Designing a nanobody against a bacterial cupin

The site on this cupin domain-containing protein from Gammaproteobacteria posed a mixed chemical problem. Its strands and loops set many acidic side chains among aromatic rings and exposed backbone. A binder had to cover nonpolar surface while supplying partners for polar groups that it shut away from water. All structures and binding effects here were computed, and none has been tested at the bench.

Target sequence: MLLWEMISHLKADFPYTGLVNMSAPVWQVFDLDQLIEKAHKGDVDYEEFLSVPTMSCGIYYLKAGSKDMQGYHDEDELYVVLEGSGRLRVGQEDRAVKPGAVLFVRASEDHAFFEIEEDMTMLVLFAAQASGLH

Starting nanobody: EVQLVESGGGVVQPGGSLRLSCVASRIIVSEHGMAWYRQTPGNQRDWLATIARGGPIFYADSVKGRFTVSRDNAKNTVYLQMNSLRPEDTALYYCRDQVNDYWGQGTLVTVSS

A model of the two together, with the target as the first chain:
């Protein structure tokens, strides 16, 4: 049960609405500066802005001195550091991260950002799995 | 059209607990980032917590350690477990679908004075 009303909000005219009674636009454009500004103004740690069957995306905002308390999840992740600085730990290894870093972490790997020296803003992509398909 | 219906609000004494529910229709809660907010009169809505698709959960500092978000996919429901409630937690509590920017009507929590 999903999404028909979402389509009306997007003013979307999708030709393939009969399969699951769901339609998403075949393409969308997001203004990254506006997404970042929303997250900062709302003081929201994680704001998802896109979710389709195969992926989701959001803005991850970690203030300096904060603790990243992500739990386990079953999706591969890619982080793009847009602002700030800190360190990423994966298992027993860690490294400094700065704007321009592109970070990949496999599903189920323990990881956390730490030693956040400057407020970090990241674009995060999750590779969604249909029933665990890889 | 997406519908989010919050429930479980009520009057509770300081130090008490409540569990709020957000039942969704026309979306699948496990496929969307779902968030909880609250609002007091005359103020903007304050973000409290997000449960992202895939499970990661994020909390505002003001509620870390006291509030817990969870999701029951079989019931298409998101929960907010609120413990150690304080008078300043008195507010109208909203569930939000982040991608669609859709909000429920809210459920009132009053922590008795």

Numbering runs sequentially along each chain, without an antibody scheme. At the start, the binder's CDR1 and CDR3 met the target strand running from Y46 to S51. In CDR2, binder R53 hydrogen-bonded around target S51 and F58 lay against target D45, Y46 and Y60, while in CDR3, R96 formed a salt bridge with target E47. A script chose the mutations, and each candidate was built on and compared with the best design so far, the incumbent. Mutations always refer to the binder.

When G33A in CDR1 and G54S and P56K in CDR2 were introduced, the predicted complex was tighter. Proline had only rested against target H73 and F126. Lysine kept F126 and added a salt bridge to E77 and hydrogen bonds to Y79, H111 and the Y72 backbone, chemistry suited to a long chain with a charged tip. S54 made a backbone hydrogen bond with target D74, and A33 added side-chain contact with E48. The pose shifted, and binder Q98 lost some contacts. No mutation could be credited alone, and all three entered the new incumbent.

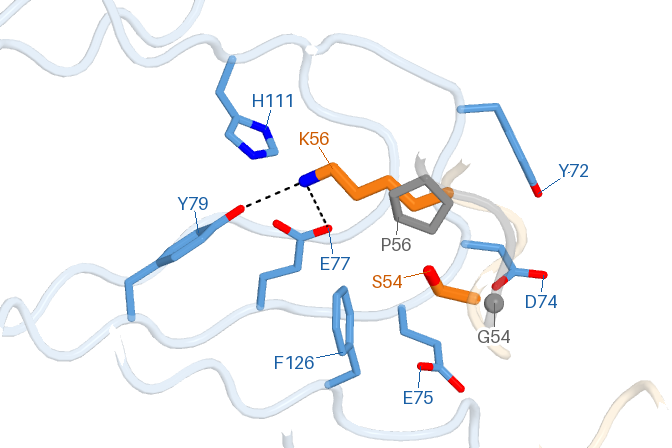
P56K and G54S near target Y72, D74, E77, Y79, H111 and F126, with old side chains gray, new ones orange and target residues blue. Only one of the repeated predictions is pictured each time, with dashes for its possible hydrogen bonds; the description keeps to bonds found in a majority of the models.

Predicted binding after S54N and F58E in CDR2 and N100Y in CDR3 was greatly reduced. The complex could not be modeled reliably. F58E replaced a ring lying against target D45, Y46 and Y60 with a carboxylate, plausibly removing nonpolar contact and repelling D45, though the other mutations could have contributed. The incumbent stayed.

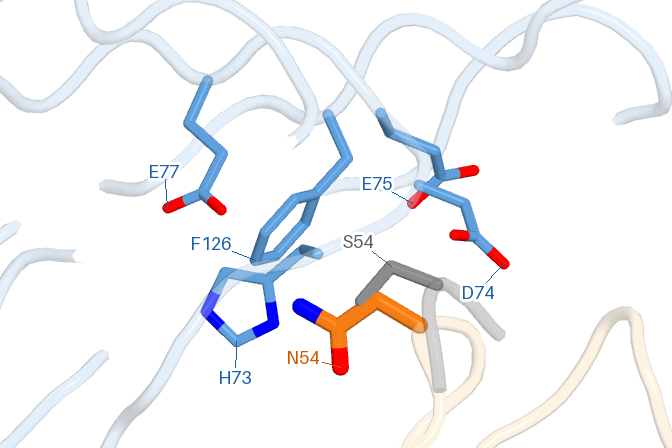
S54N beside target H73, D74, E75, E77 and F126.

For the S54R, F58V and Y102L variant, computed affinity fell relative to the incumbent. R54 formed a salt bridge with target D74 but gave up serine's backbone hydrogen bond and contact with F126. The smaller V58 no longer reached target Y46, and binder K56 traded H111 for Q70. Position 102 in CDR3 made no lasting contact either way. An added charge pair was apparently not enough, and the candidate was dropped.

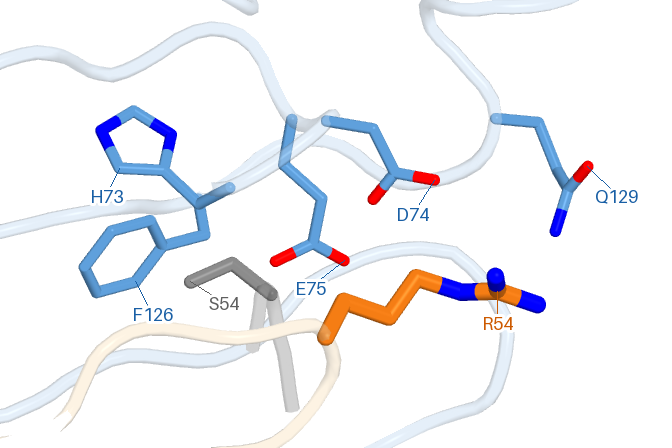
S54R with target H73, D74, E75 and F126.

My read on R26Y, A33L and S54Y was a probable loss in predicted affinity. L33 touched target Y46 and E48 but lost alanine's backbone hydrogen bond to E48, and Y54 bonded to the P53 backbone instead of D74. Position 26 in CDR1 stayed out of contact. The binder shifted, and its E31 lost a backbone bond to target S51. Bulk at 33 or 54 may have pushed it off the strand. Nothing was kept.

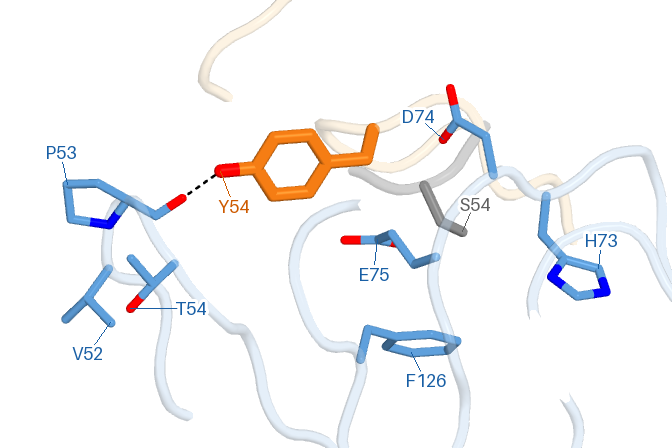
S54Y among target P53, H73, D74, E75 and F126.

Carrying E31D in CDR1, the binder was predicted to hold about as well as the incumbent. Both residues hydrogen-bonded to target S51 through their backbone, which would explain why shortening the side chain mattered little. The incumbent kept E31.

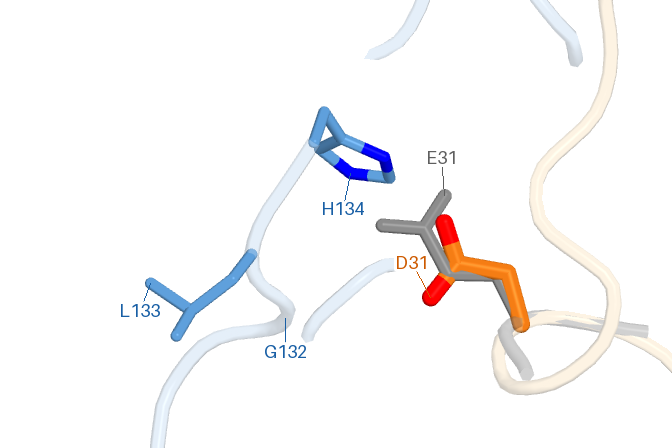
E31D near target G132, L133 and H134.

When N100Y was introduced alone, the modeled complex was tighter. Asparagine had made no lasting contact, and tyrosine only grazed target M22, so direct contact did not explain the gain. Elsewhere, binder R53 gained hydrogen bonds to target E48 and P53 while leaving M55, and S54 lost its bond to D74. This candidate became the incumbent. It also suggested that S54N or F58E had caused the earlier collapse.

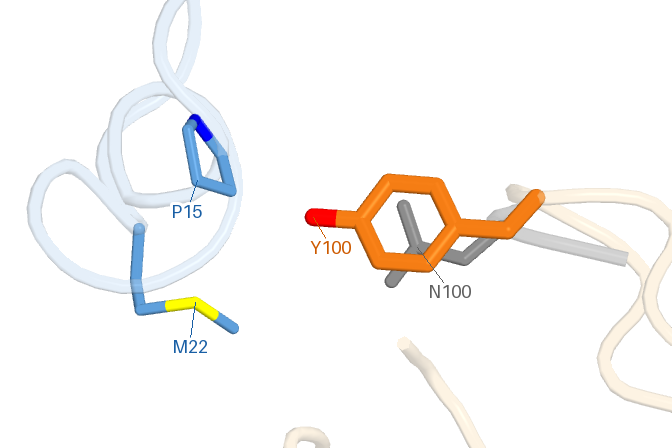
N100Y with target P15 and M22.

Binding after R53Y, I57F and Y59W, all in CDR2, was reduced in the prediction. Y53 kept hydrogen bonds to target E48 and V52 but lost those that arginine had made to S51 and P53. F57 and W59 added backbone bonds to target G71 and M69, yet the pose moved, separating binder F58 from target D45 and V99 from E48. The new contacts apparently did not repay the old, and the incumbent stood.

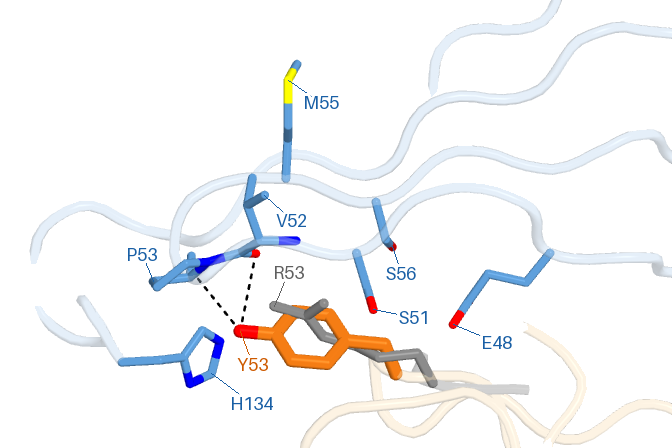
R53Y beside target E48, S51, V52, P53 and S56.

For the E31Q and Q98D variant, predicted affinity fell steeply, and no dependable binding pose emerged. Q98 in CDR3 had hydrogen-bonded to the backbone of target Y46. Aspartate is shorter, lacks the amide donor and would bring negative charge near target E47 and E48. That made it the likelier culprit, since position 31 bonded through its backbone. Both mutations were discarded.

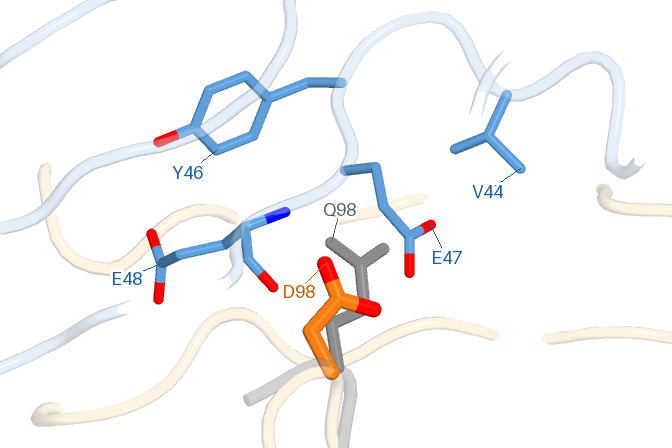
Q98D, laid onto the earlier design's pose, with target V44, Y46, E47 and E48.

I read I57A with R96G as a probable large loss in computed affinity. The model found no convincing placement for the binder. I57 had no stable target contact, whereas glycine at 96 removed the salt bridge to target E47 and may have loosened CDR3. The incumbent was unchanged.

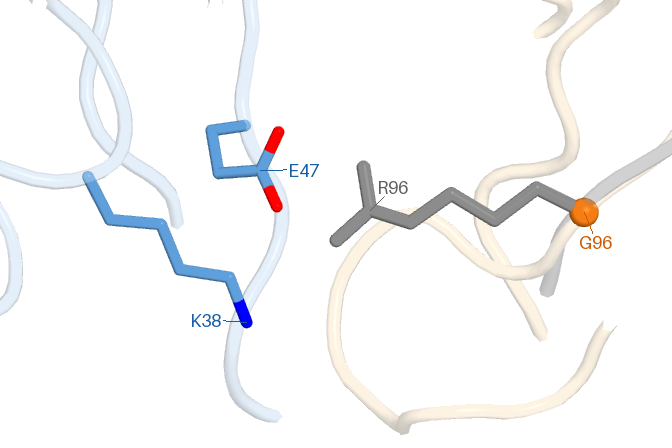
R96G, laid onto the earlier design's pose, with target K38 and E47.

Carrying R53P, S54V and I57V, the nanobody was predicted to bind far more weakly than the incumbent. Proline has neither a backbone NH nor a polar side chain, and it reduced arginine's hydrogen-bond network to simple contact with target E48. V54 touched target E75 as well as F126, and V57 only brushed Q70. The pose shifted, taking binder A52 off target Y46 and F58 off D45. The candidate was set aside.

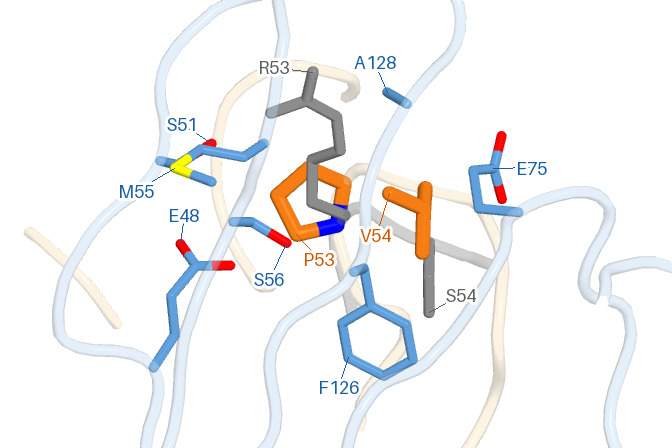
R53P and S54V among target E48, S51, S56, E75 and F126.

When R53P and K56F were introduced, the predicted complex was much weaker, with no trustworthy pose. Besides again removing the hydrogen-bond donors at 53, this pair put a ring where lysine had bonded to target E77 and Y79. Phenylalanine could replace neither interaction, though its share of the loss was unknown. Neither mutation was kept.

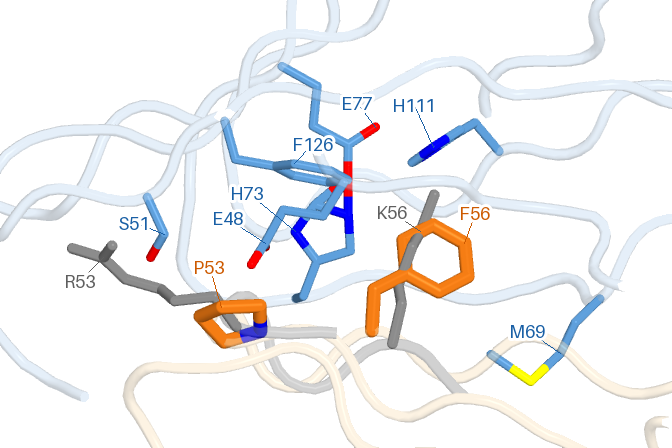
K56F and R53P with target E48, S51, H73, E77 and F126.

Predicted binding after E31D and V99I was improved. D31 kept the backbone bond to target S51. In CDR3, V99 had by then touched only target E48, whereas the slightly longer isoleucine lay along E48, F49, L50 and S51. Binder K56 also gained a hydrogen bond to target Q70. Since E31D alone had made little difference in an earlier design, fuller nonpolar contact at 99 was the likely source. Both passed into the new incumbent.

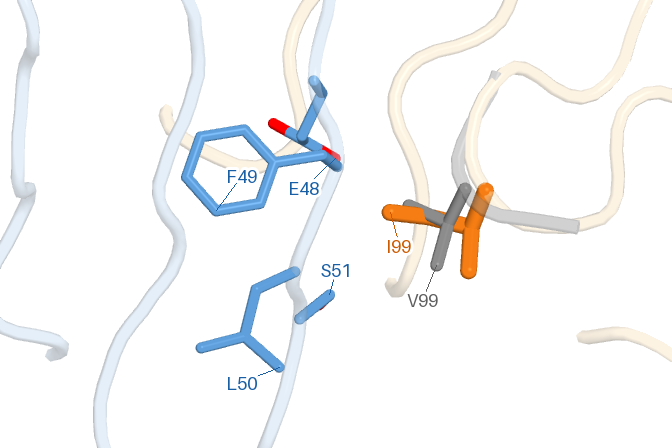
V99I along target E48, F49, L50 and S51.

For the A33N and R96K variant, modeled affinity dropped far below the incumbent's, and the binder could not be placed with confidence. Asparagine put a larger, polar group where alanine had fitted against target E48. Lysine kept the charge at 96 but lacked arginine's reach and forked geometry for engaging target E47. Either could have been responsible, and neither was retained.

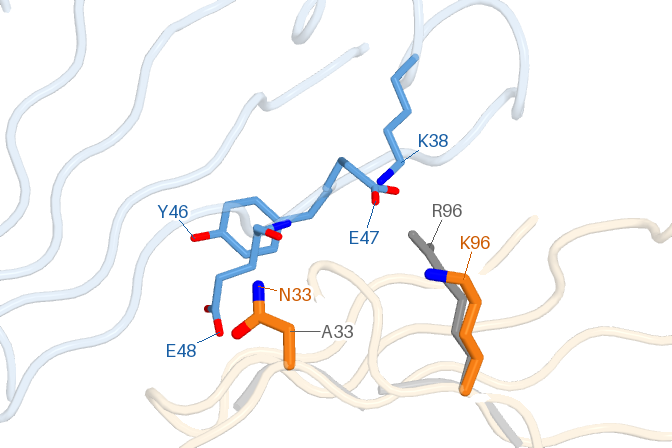
A33N and R96K, laid onto the earlier design's pose, with target K38, Y46, E47 and E48.

My read on K56R with I99L was a probable large loss in predicted affinity. R56 bonded to target Y60 and D68, abandoning lysine's site among Q70, H73, E77, Y79, H111 and F126. L99 kept target F49 and L50 but lost E48 and S51, and the contacts of binder R53 rearranged. Preserving charge and hydrophobicity had apparently not preserved the fit. The incumbent remained.

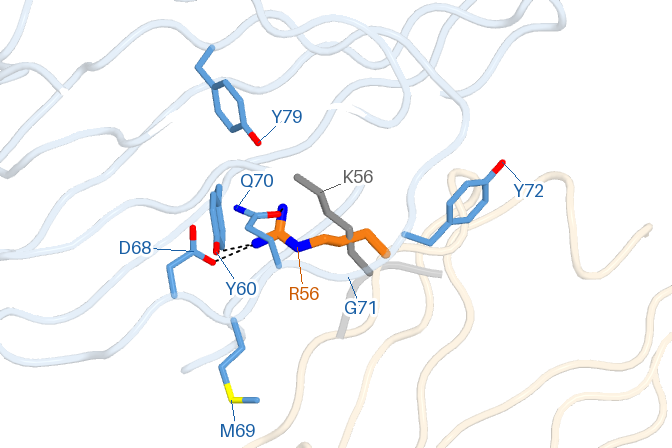
K56R near target Y60, D68, Q70 and Y79.

Carrying R96A alone, the binder was predicted to be much weaker than the incumbent. No reliable complex was obtained. Alanine removed both the salt bridge to target E47 and an unfavorable closeness to target K38, so the arginine seemed well worth that repulsion. This isolated 96 as a sensitive position, consistent with the glycine and lysine candidates, and R96 stayed.

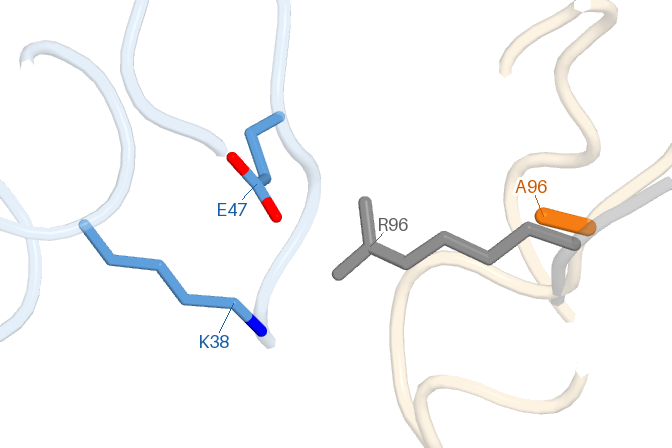
R96A beside target K38 and E47.

When K56R and I99V were introduced, the computed complex was weaker. This time R56 retained target H73, F126 and the E77 salt bridge, but it lacked lysine's hydrogen bonds to Q70, Y79 and H111. Valine at 99 touched only target E48, and the pose shifted. Lost contacts at either position could have accounted for the result, and the candidate was dropped.

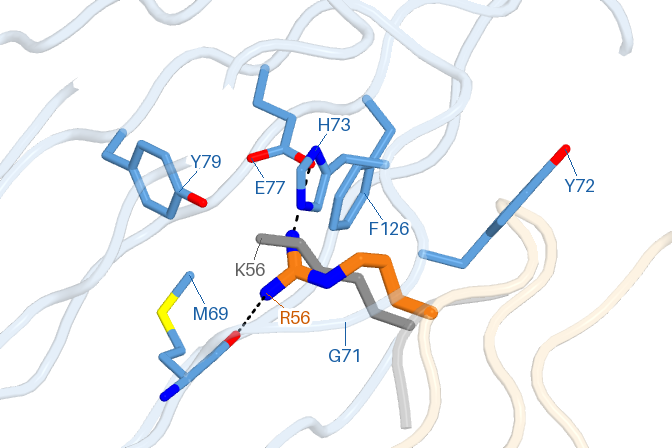
K56R with target H73, E77, Y79 and F126.

Binding after R53N and Y100E was sharply reduced in the prediction. N53 kept hydrogen bonds to target E48 and S51 but did not reach the backbone of V52 and P53. Y100 had grazed target S23, while E100 made no lasting contact and added negative charge near an acidic surface. The pose moved, and binder R96 lost its salt bridge to target E47. The incumbent held.

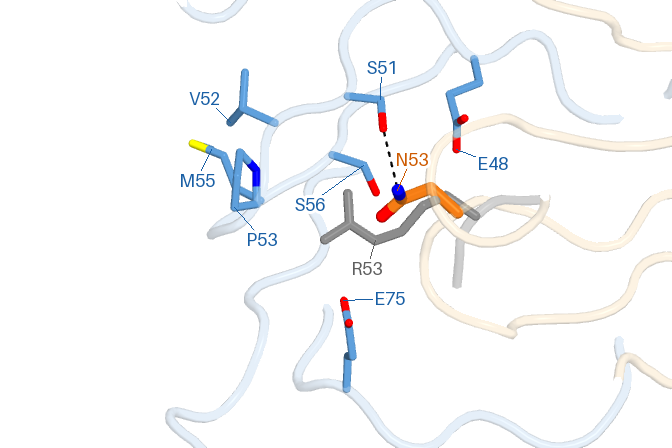
R53N among target E48, S51, V52, P53 and S56.

The best design overall carried E31D, G33A, G54S, P56K, V99I and N100Y. Its predicted binding was far better than that of the starting nanobody, and its interface was modeled with confidence.

Final nanobody: EVQLVESGGGVVQPGGSLRLSCVASRIIVSDHAMAWYRQTPGNQRDWLATIARSGKIFYADSVKGRFTVSRDNAKNTVYLQMNSLRPEDTALYYCRDQIYDYWGQGTLVTVSS

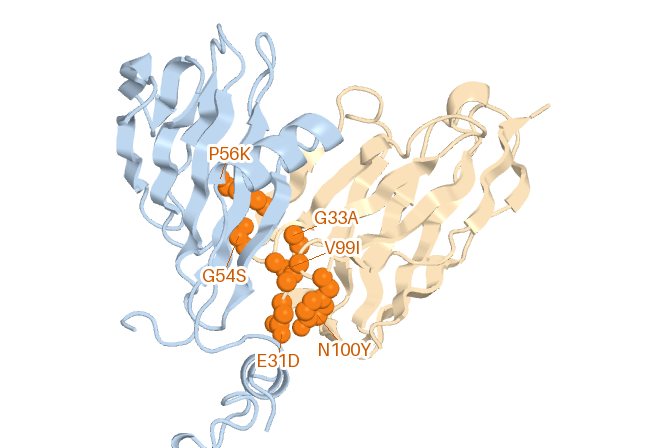
The whole final complex, with the target pale blue, the binder pale orange and side chains that differ from the start as orange spheres.

The predictions favored precisely placed positive side chains on the binder: R96 against target E47, K56 reaching E77, Y79 and H111, and R53 donating hydrogen bonds around S51, V52 and P53. Only R96 was tested in isolation, but every candidate that replaced one of these three fared worse, even when the charge was preserved.

Around them, the models favored isoleucine at 99 along target E48 to S51, phenylalanine at 58 against Y46 and Y60, glutamine at 98 bonding to the Y46 backbone, and small residues at 33 and 54. Framework W47 covered target V44 and D45 but was never varied. Position 31 accepted either acidic residue, and tyrosine at 100 helped for reasons the contacts left unclear. The candidates predicted to bind worse argued against bulk at 33 and 54, proline at 53, new negative charge at 58, 98 or 100, and above all the loss of arginine at 96.